The target is the bacterial ribonuclease VapC.

Target sequence: MITAVDSSVLLDVFLPDPDHGPASAAALRRCLAEGSLIACDVVWAEVAPRFPSEDLVRRAMGELGVAFVAQDEETALLAGSAWRAYRRAGGRRERLVPGFLVGAHARLRADRLLTRDRGFYRRWFRGLRLVEPTP

Starting antibody Fv, with the heavy (H:) and light (L:) chains each numbered sequentially: VH: EVQLVESGGGLVQPGGSLRLSCAASGFTFDDYGMHWVRQAPGKGLEWVAGIYPSSGSTYYADSVKGRFTISADTSKNTAYLQMNSLRAEDTAVYYCARNYVLSVLYVDYWGQGTLVTVSS VL: DIQMTQSPSSLSASVGDRVTITCRASQFVLSIFLAWYQQKPGKAPKLLIYGADSLQSGVPSRFSGSGSGTDFTLTISSLQPEDFATYYCQQSMLAYWTFGQGTKVEIK

All structures and binding effects described here are computed predictions, not measurements.

## Trial 1: H:L102N

H:Leu102, in CDR-H3, only grazes target Arg50. Introduced into the binder, H:L102N leaves predicted affinity about the same, so the starting design remains the incumbent. The asparagine hydrogen-bonds to Arg50, and L:Ile32 picks up target Phe14. The new bond may only repay the cost of taking polar groups out of water.

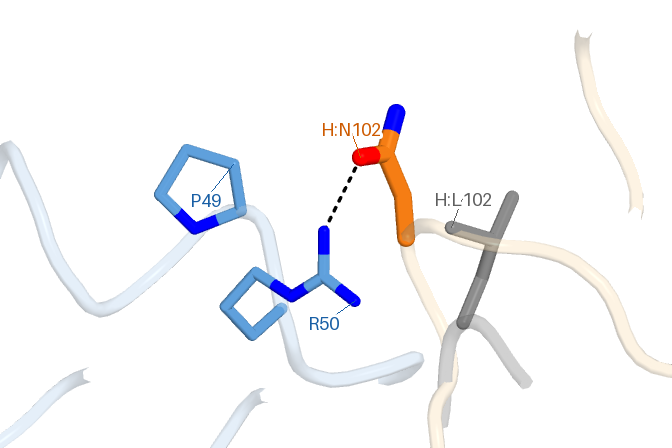
H:L102N beside target Pro49 and Arg50, with the old side chain gray, the new one orange and target residues blue. Here and below, any dashes link polar atoms that lie close in one sampled model; the text follows the consensus of the predictions, so the two can differ.

## Trial 2: L:F28K + L:A52D

L:Phe28 in CDR-L1 rests against target Glu63, while L:Ala52 in CDR-L2 brushes target Arg59. This variant loses a great deal of predicted affinity and is dropped. It cannot be placed reliably on the target, so contacts offer no explanation. The new charges look complementary to those helical residues, but charge matching alone seems insufficient.

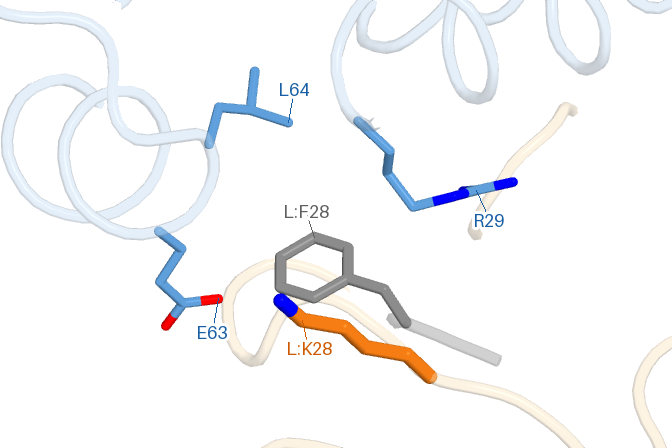
L:F28K with target Arg29, Glu63 and Leu64.

## Trial 3: H:L102N + L:A95G

H:Leu102 lightly touches target Arg50, and L:Ala95 in CDR-L3 sits against target Pro18. After both mutations, the binder is expected to gain affinity, and it becomes the incumbent.

H:Asn102 again hydrogen-bonds to Arg50, L:Gly95 just skims target Pro16, and L:Leu30 loses contact with target Phe14. Since H:L102N alone is neutral, the glycine probably matters, by itself or in combination. Its flexibility may help CDR-L3 settle against the target's proline-containing loop.

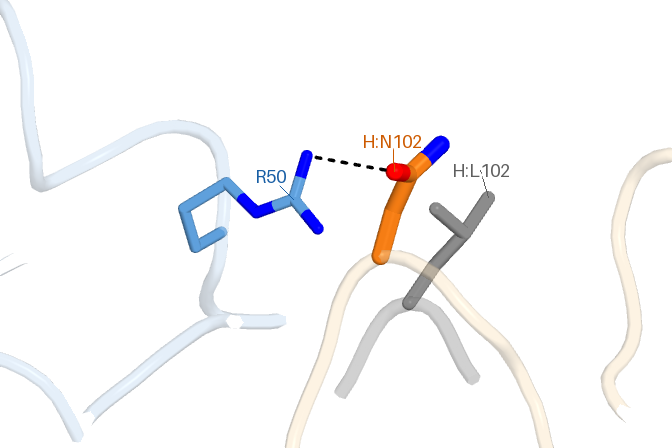
H:L102N with target Arg50.

## Trial 4: H:S103L

H:Ser103 lies against target Pro52 and shares a backbone-to-backbone hydrogen bond with target Arg50. The predicted verdict on H:S103L is neutral for binding, and the incumbent stays. Leucine spreads across target Arg50, Phe51 and Pro52, but H:Asn102 loses its hydrogen bond to Arg50. The extra packing and the lost bond plausibly cancel.

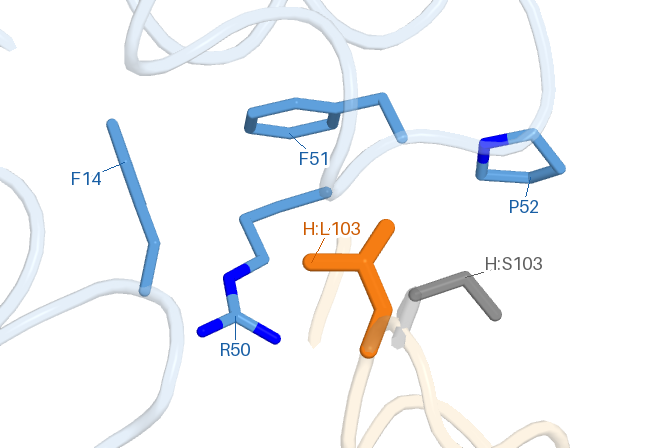
H:S103L with target Phe14, Arg50, Phe51 and Pro52.

## Trial 5: H:Y59R + L:L30N

H:Tyr59 in CDR-H2 contacts target Pro18, and L:Leu30 nestles against target Glu63 and Leu64. Evaluated for binding, the pair gets an unfavorable computed call and is not kept.

H:Arg59 still contacts Pro18, while L:Asn30 trades the leucine's packing for a hydrogen bond to the backbone of target Ala60. L:Ile32 gains target Phe14, and L:Phe28 loses target Arg29. A polar amide may suit this partly hydrophobic patch poorly, though either mutation could be responsible.

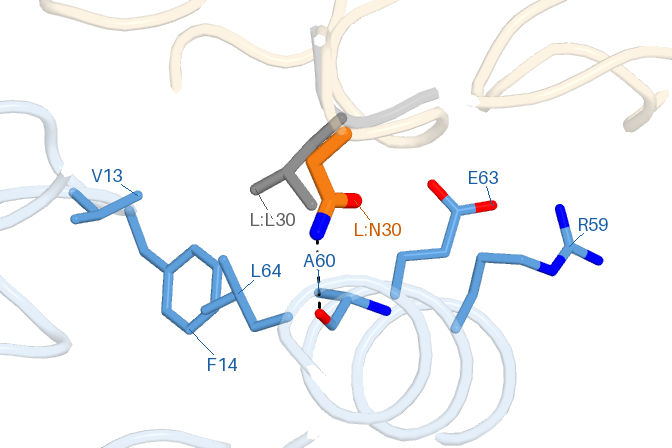
L:L30N with target Val13, Phe14, Arg59, Ala60, Glu63 and Leu64.

## Trial 6: H:S103D + L:F33Y

H:Ser103 meets target Pro52 and the backbone of target Arg50, while L:Phe33 only just reaches target Val13 and Phe14. The pair is predicted to be affinity-enhancing and is carried forward.

H:Asp103 keeps the Pro52 contact without that backbone bond, and L:Tyr33 remains a marginal contact. Elsewhere, L:Tyr96 hydrogen-bonds to the backbone of target Pro18, and L:Leu30 replaces L:Ile32 against target Ala60. Aspartate may complement the nearby Arg50 charge, but the contacts do not clearly explain the gain, and neither mutation is isolated.

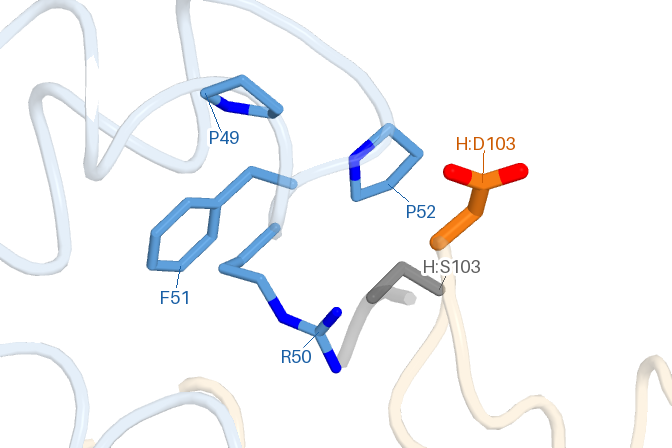
H:S103D with target Pro49, Arg50, Phe51 and Pro52.

## Trial 7: L:Y33W

L:Tyr33 sits at the edge of contact with helical target residues Val13 and Phe14. Introducing L:Y33W severely compromises modelled affinity, so tyrosine stays. Tryptophan presses against both residues, but L:Leu30 loses target Ala60 and L:Leu94 loses Val13. The larger ring probably makes its contacts at its neighbors' expense.

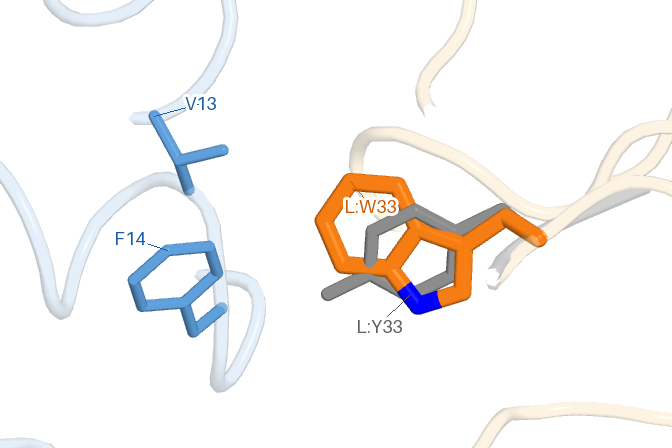
L:Y33W with target Val13 and Phe14.

## Trial 8: L:S31N

L:Ser31 hydrogen-bonds to target Arg59 and Glu63, and its backbone also bonds to Glu63. The L:S31N variant suffers a large loss of predicted affinity and is discarded. No dependable bound structure emerges. Asparagine can also donate and accept hydrogen bonds, but it may be too long for a network spaced around a serine hydroxyl.

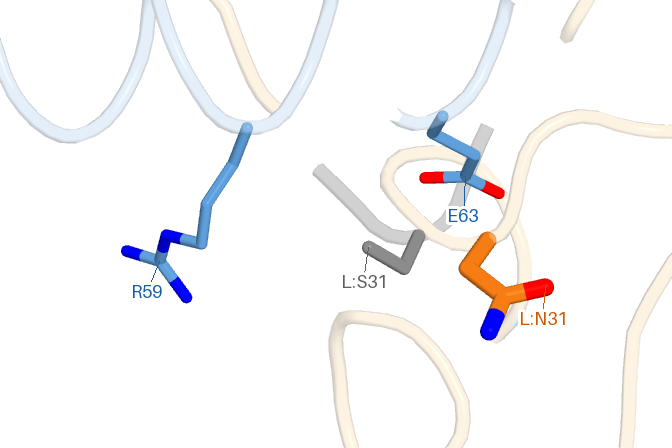
L:S31N with target Arg59 and Glu63.

## Trial 9: L:F28Q + L:S31N

L:Phe28 leans on target Arg29 and Glu63, near the bonds from L:Ser31 to target Arg59 and Glu63. After these mutations, expected affinity falls far below that of the incumbent, which stands. The binding geometry is again uncertain. L:S31N alone produces a large drop, so this says little about the glutamine except that it offers no rescue.

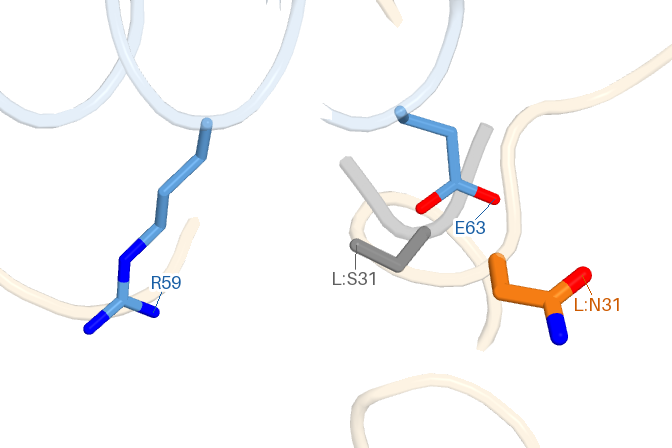
L:S31N, from the paired mutations, with target Arg59 and Glu63.

## Trial 10: L:L94F

L:Leu94 in CDR-L3 touches target Val13, Gly21, Pro22 and Ala25. The computed call on L:L94F is favorable for binding, making it the incumbent.

Phenylalanine covers Gly21, Pro22 and Ala25, whose compact shapes probably give a flat ring room against the helix. L:Phe28 gains target Leu64, and L:Tyr33 now hydrogen-bonds to the backbone of target Phe14. Meanwhile H:Tyr59 and L:Tyr96 lose their bonds to the target backbone at Pro16 and Pro18, and L:Leu30 leaves target Ala60. The benefit may therefore involve a wider resettling of the interface.

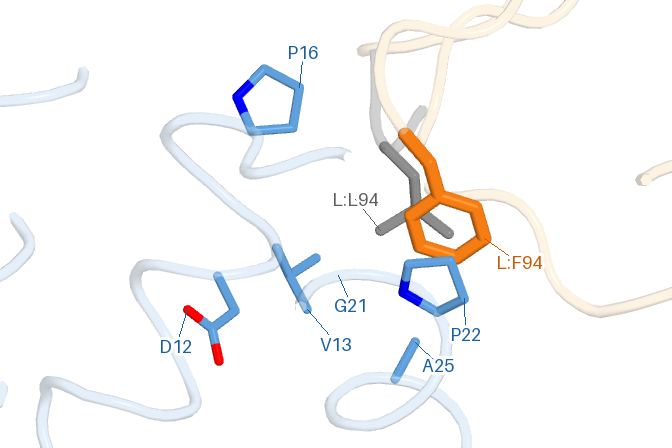
L:L94F with target Val13, Pro16, Gly21, Pro22 and Ala25.

## Trial 11: L:G51W

L:Gly51 in CDR-L2 hydrogen-bonds through its backbone to target Arg59. The prediction marks L:G51W as affinity-enhancing, and it joins the incumbent. Tryptophan preserves that bond and adds contact with target Pro52 and Leu56. It likely covers available hydrophobic surface, and no neighboring contacts are lost in exchange.

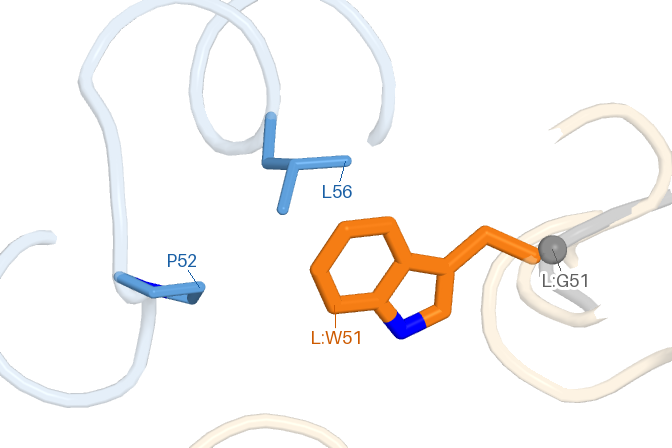
L:G51W with target Pro52 and Leu56.

## Trial 12: H:V101G + L:F94W

The backbone of H:Val101 bonds to target Arg50, and L:Phe94 lies over target Gly21, Pro22 and Ala25. Introduced together, the mutations badly compromise predicted affinity, and neither is kept.

L:Trp94 additionally reaches target Val13 and Pro16, but H:Gly101 makes no lasting contact. H:Asn102 also loses its backbone bond to Arg50, and L:Tyr33 loses Pro16. Glycine may loosen CDR-H3, tryptophan may crowd its neighbors, or both.

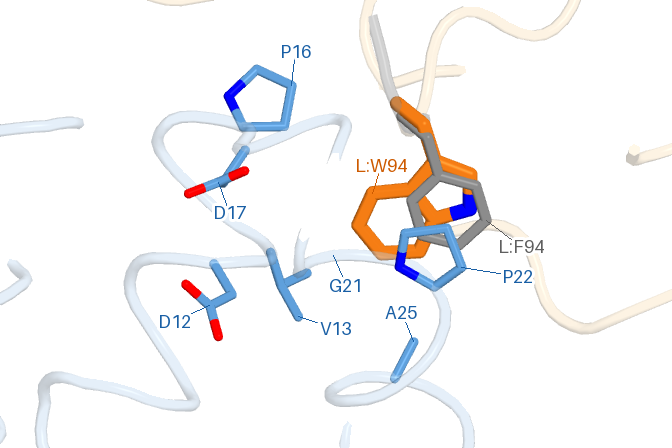
L:F94W with target Val13, Pro16, Gly21, Pro22 and Ala25.

## Trial 13: H:L105I

H:Leu105 in CDR-H3 rests on target Pro16. The H:L105I variant roughly keeps its predicted affinity, leaving the incumbent unchanged. Isoleucine makes the same contact, suggesting that this loop proline accepts either branching pattern in a hydrophobic partner.

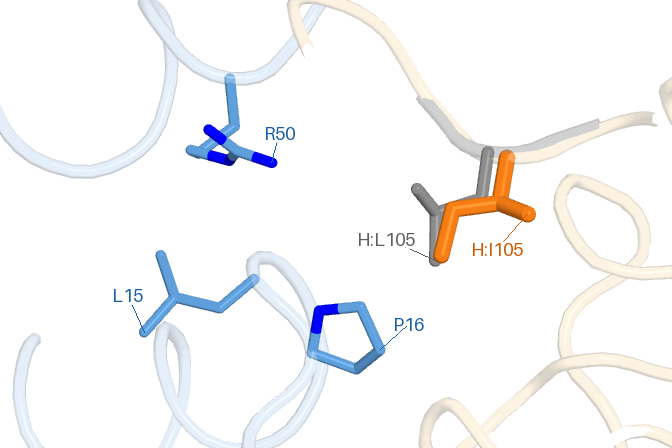
H:L105I with target Leu15, Pro16 and Arg50.

## Trial 14: L:S31P

L:Ser31 bonds to target Arg59 and Glu63 through its hydroxyl, and to Glu63 through its backbone. After L:S31P, the binder is expected to show a large loss in affinity, so serine stays.

Proline touches Glu63 but has neither a hydroxyl nor a backbone NH, which likely explains the missing bonds. The disruption spreads: L:Phe28 loses Glu63, H:Asp103 loses target Pro52, and H:Asn102 loses its backbone bond to target Arg50.

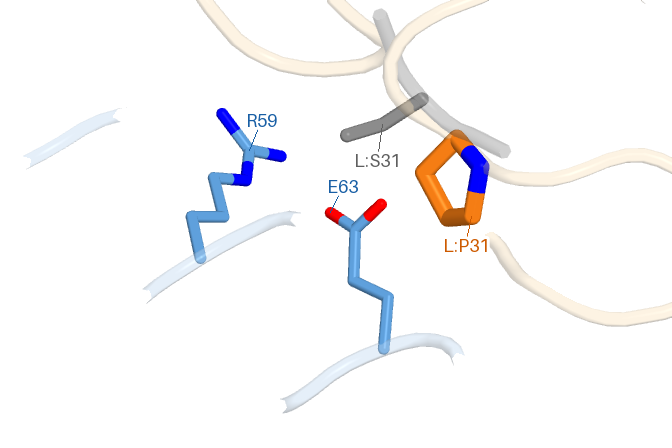
L:S31P with target Arg59 and Glu63.

## The resulting design

The best design is the incumbent from trial 11, carrying H:L102N + H:S103D + L:F33Y + L:G51W + L:L94F + L:A95G. It is predicted to bind far better than the start, with a confidently modelled interface.

Final sequence: VH: EVQLVESGGGLVQPGGSLRLSCAASGFTFDDYGMHWVRQAPGKGLEWVAGIYPSSGSTYYADSVKGRFTISADTSKNTAYLQMNSLRAEDTAVYYCARNYVNDVLYVDYWGQGTLVTVSS VL: DIQMTQSPSSLSASVGDRVTITCRASQFVLSIYLAWYQQKPGKAPKLLIYWADSLQSGVPSRFSGSGSGTDFTLTISSLQPEDFATYYCQQSMFGYWTFGQGTKVEIK

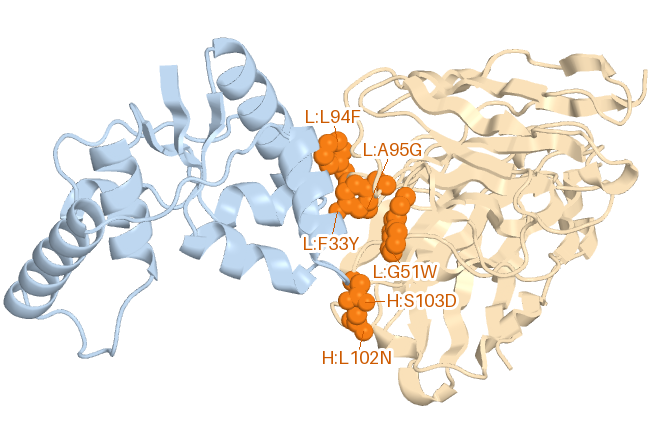
The whole final complex, with the target pale blue, the binder pale orange and side chains that differ from the start as orange spheres.

## What VapC wants from a binder

At the target helix carrying Arg59 and Glu63, the predictions favor precise polar contacts flanked by hydrophobic ones. L:Ser31 supplies a small hydroxyl and a backbone hydrogen bond, L:Asp53 forms a salt bridge with Arg59, and L:Phe28 and L:Leu30 provide the surrounding packing.

They favor aromatic rings where there seems to be room: L:Trp51 over target Pro52 and Leu56, and L:Phe94 over target Gly21, Pro22 and Ala25. L:Tyr33 ends up bonded to the backbone of target Val13 and Phe14.

Target Arg50 is held by the backbones of H:Val101, H:Asn102 and H:Asp103, so loop shape probably matters there. Either leucine or isoleucine at H:105 serves for target Pro16.

The predictions argue against asparagine or proline at L:31 and tryptophan at L:33. With less certainty, because the mutations come in pairs, they also discourage polar replacements at L:28 and L:30, glycine at H:101 and tryptophan at L:94. A larger side chain's added contacts need weighing against what its neighbors give up.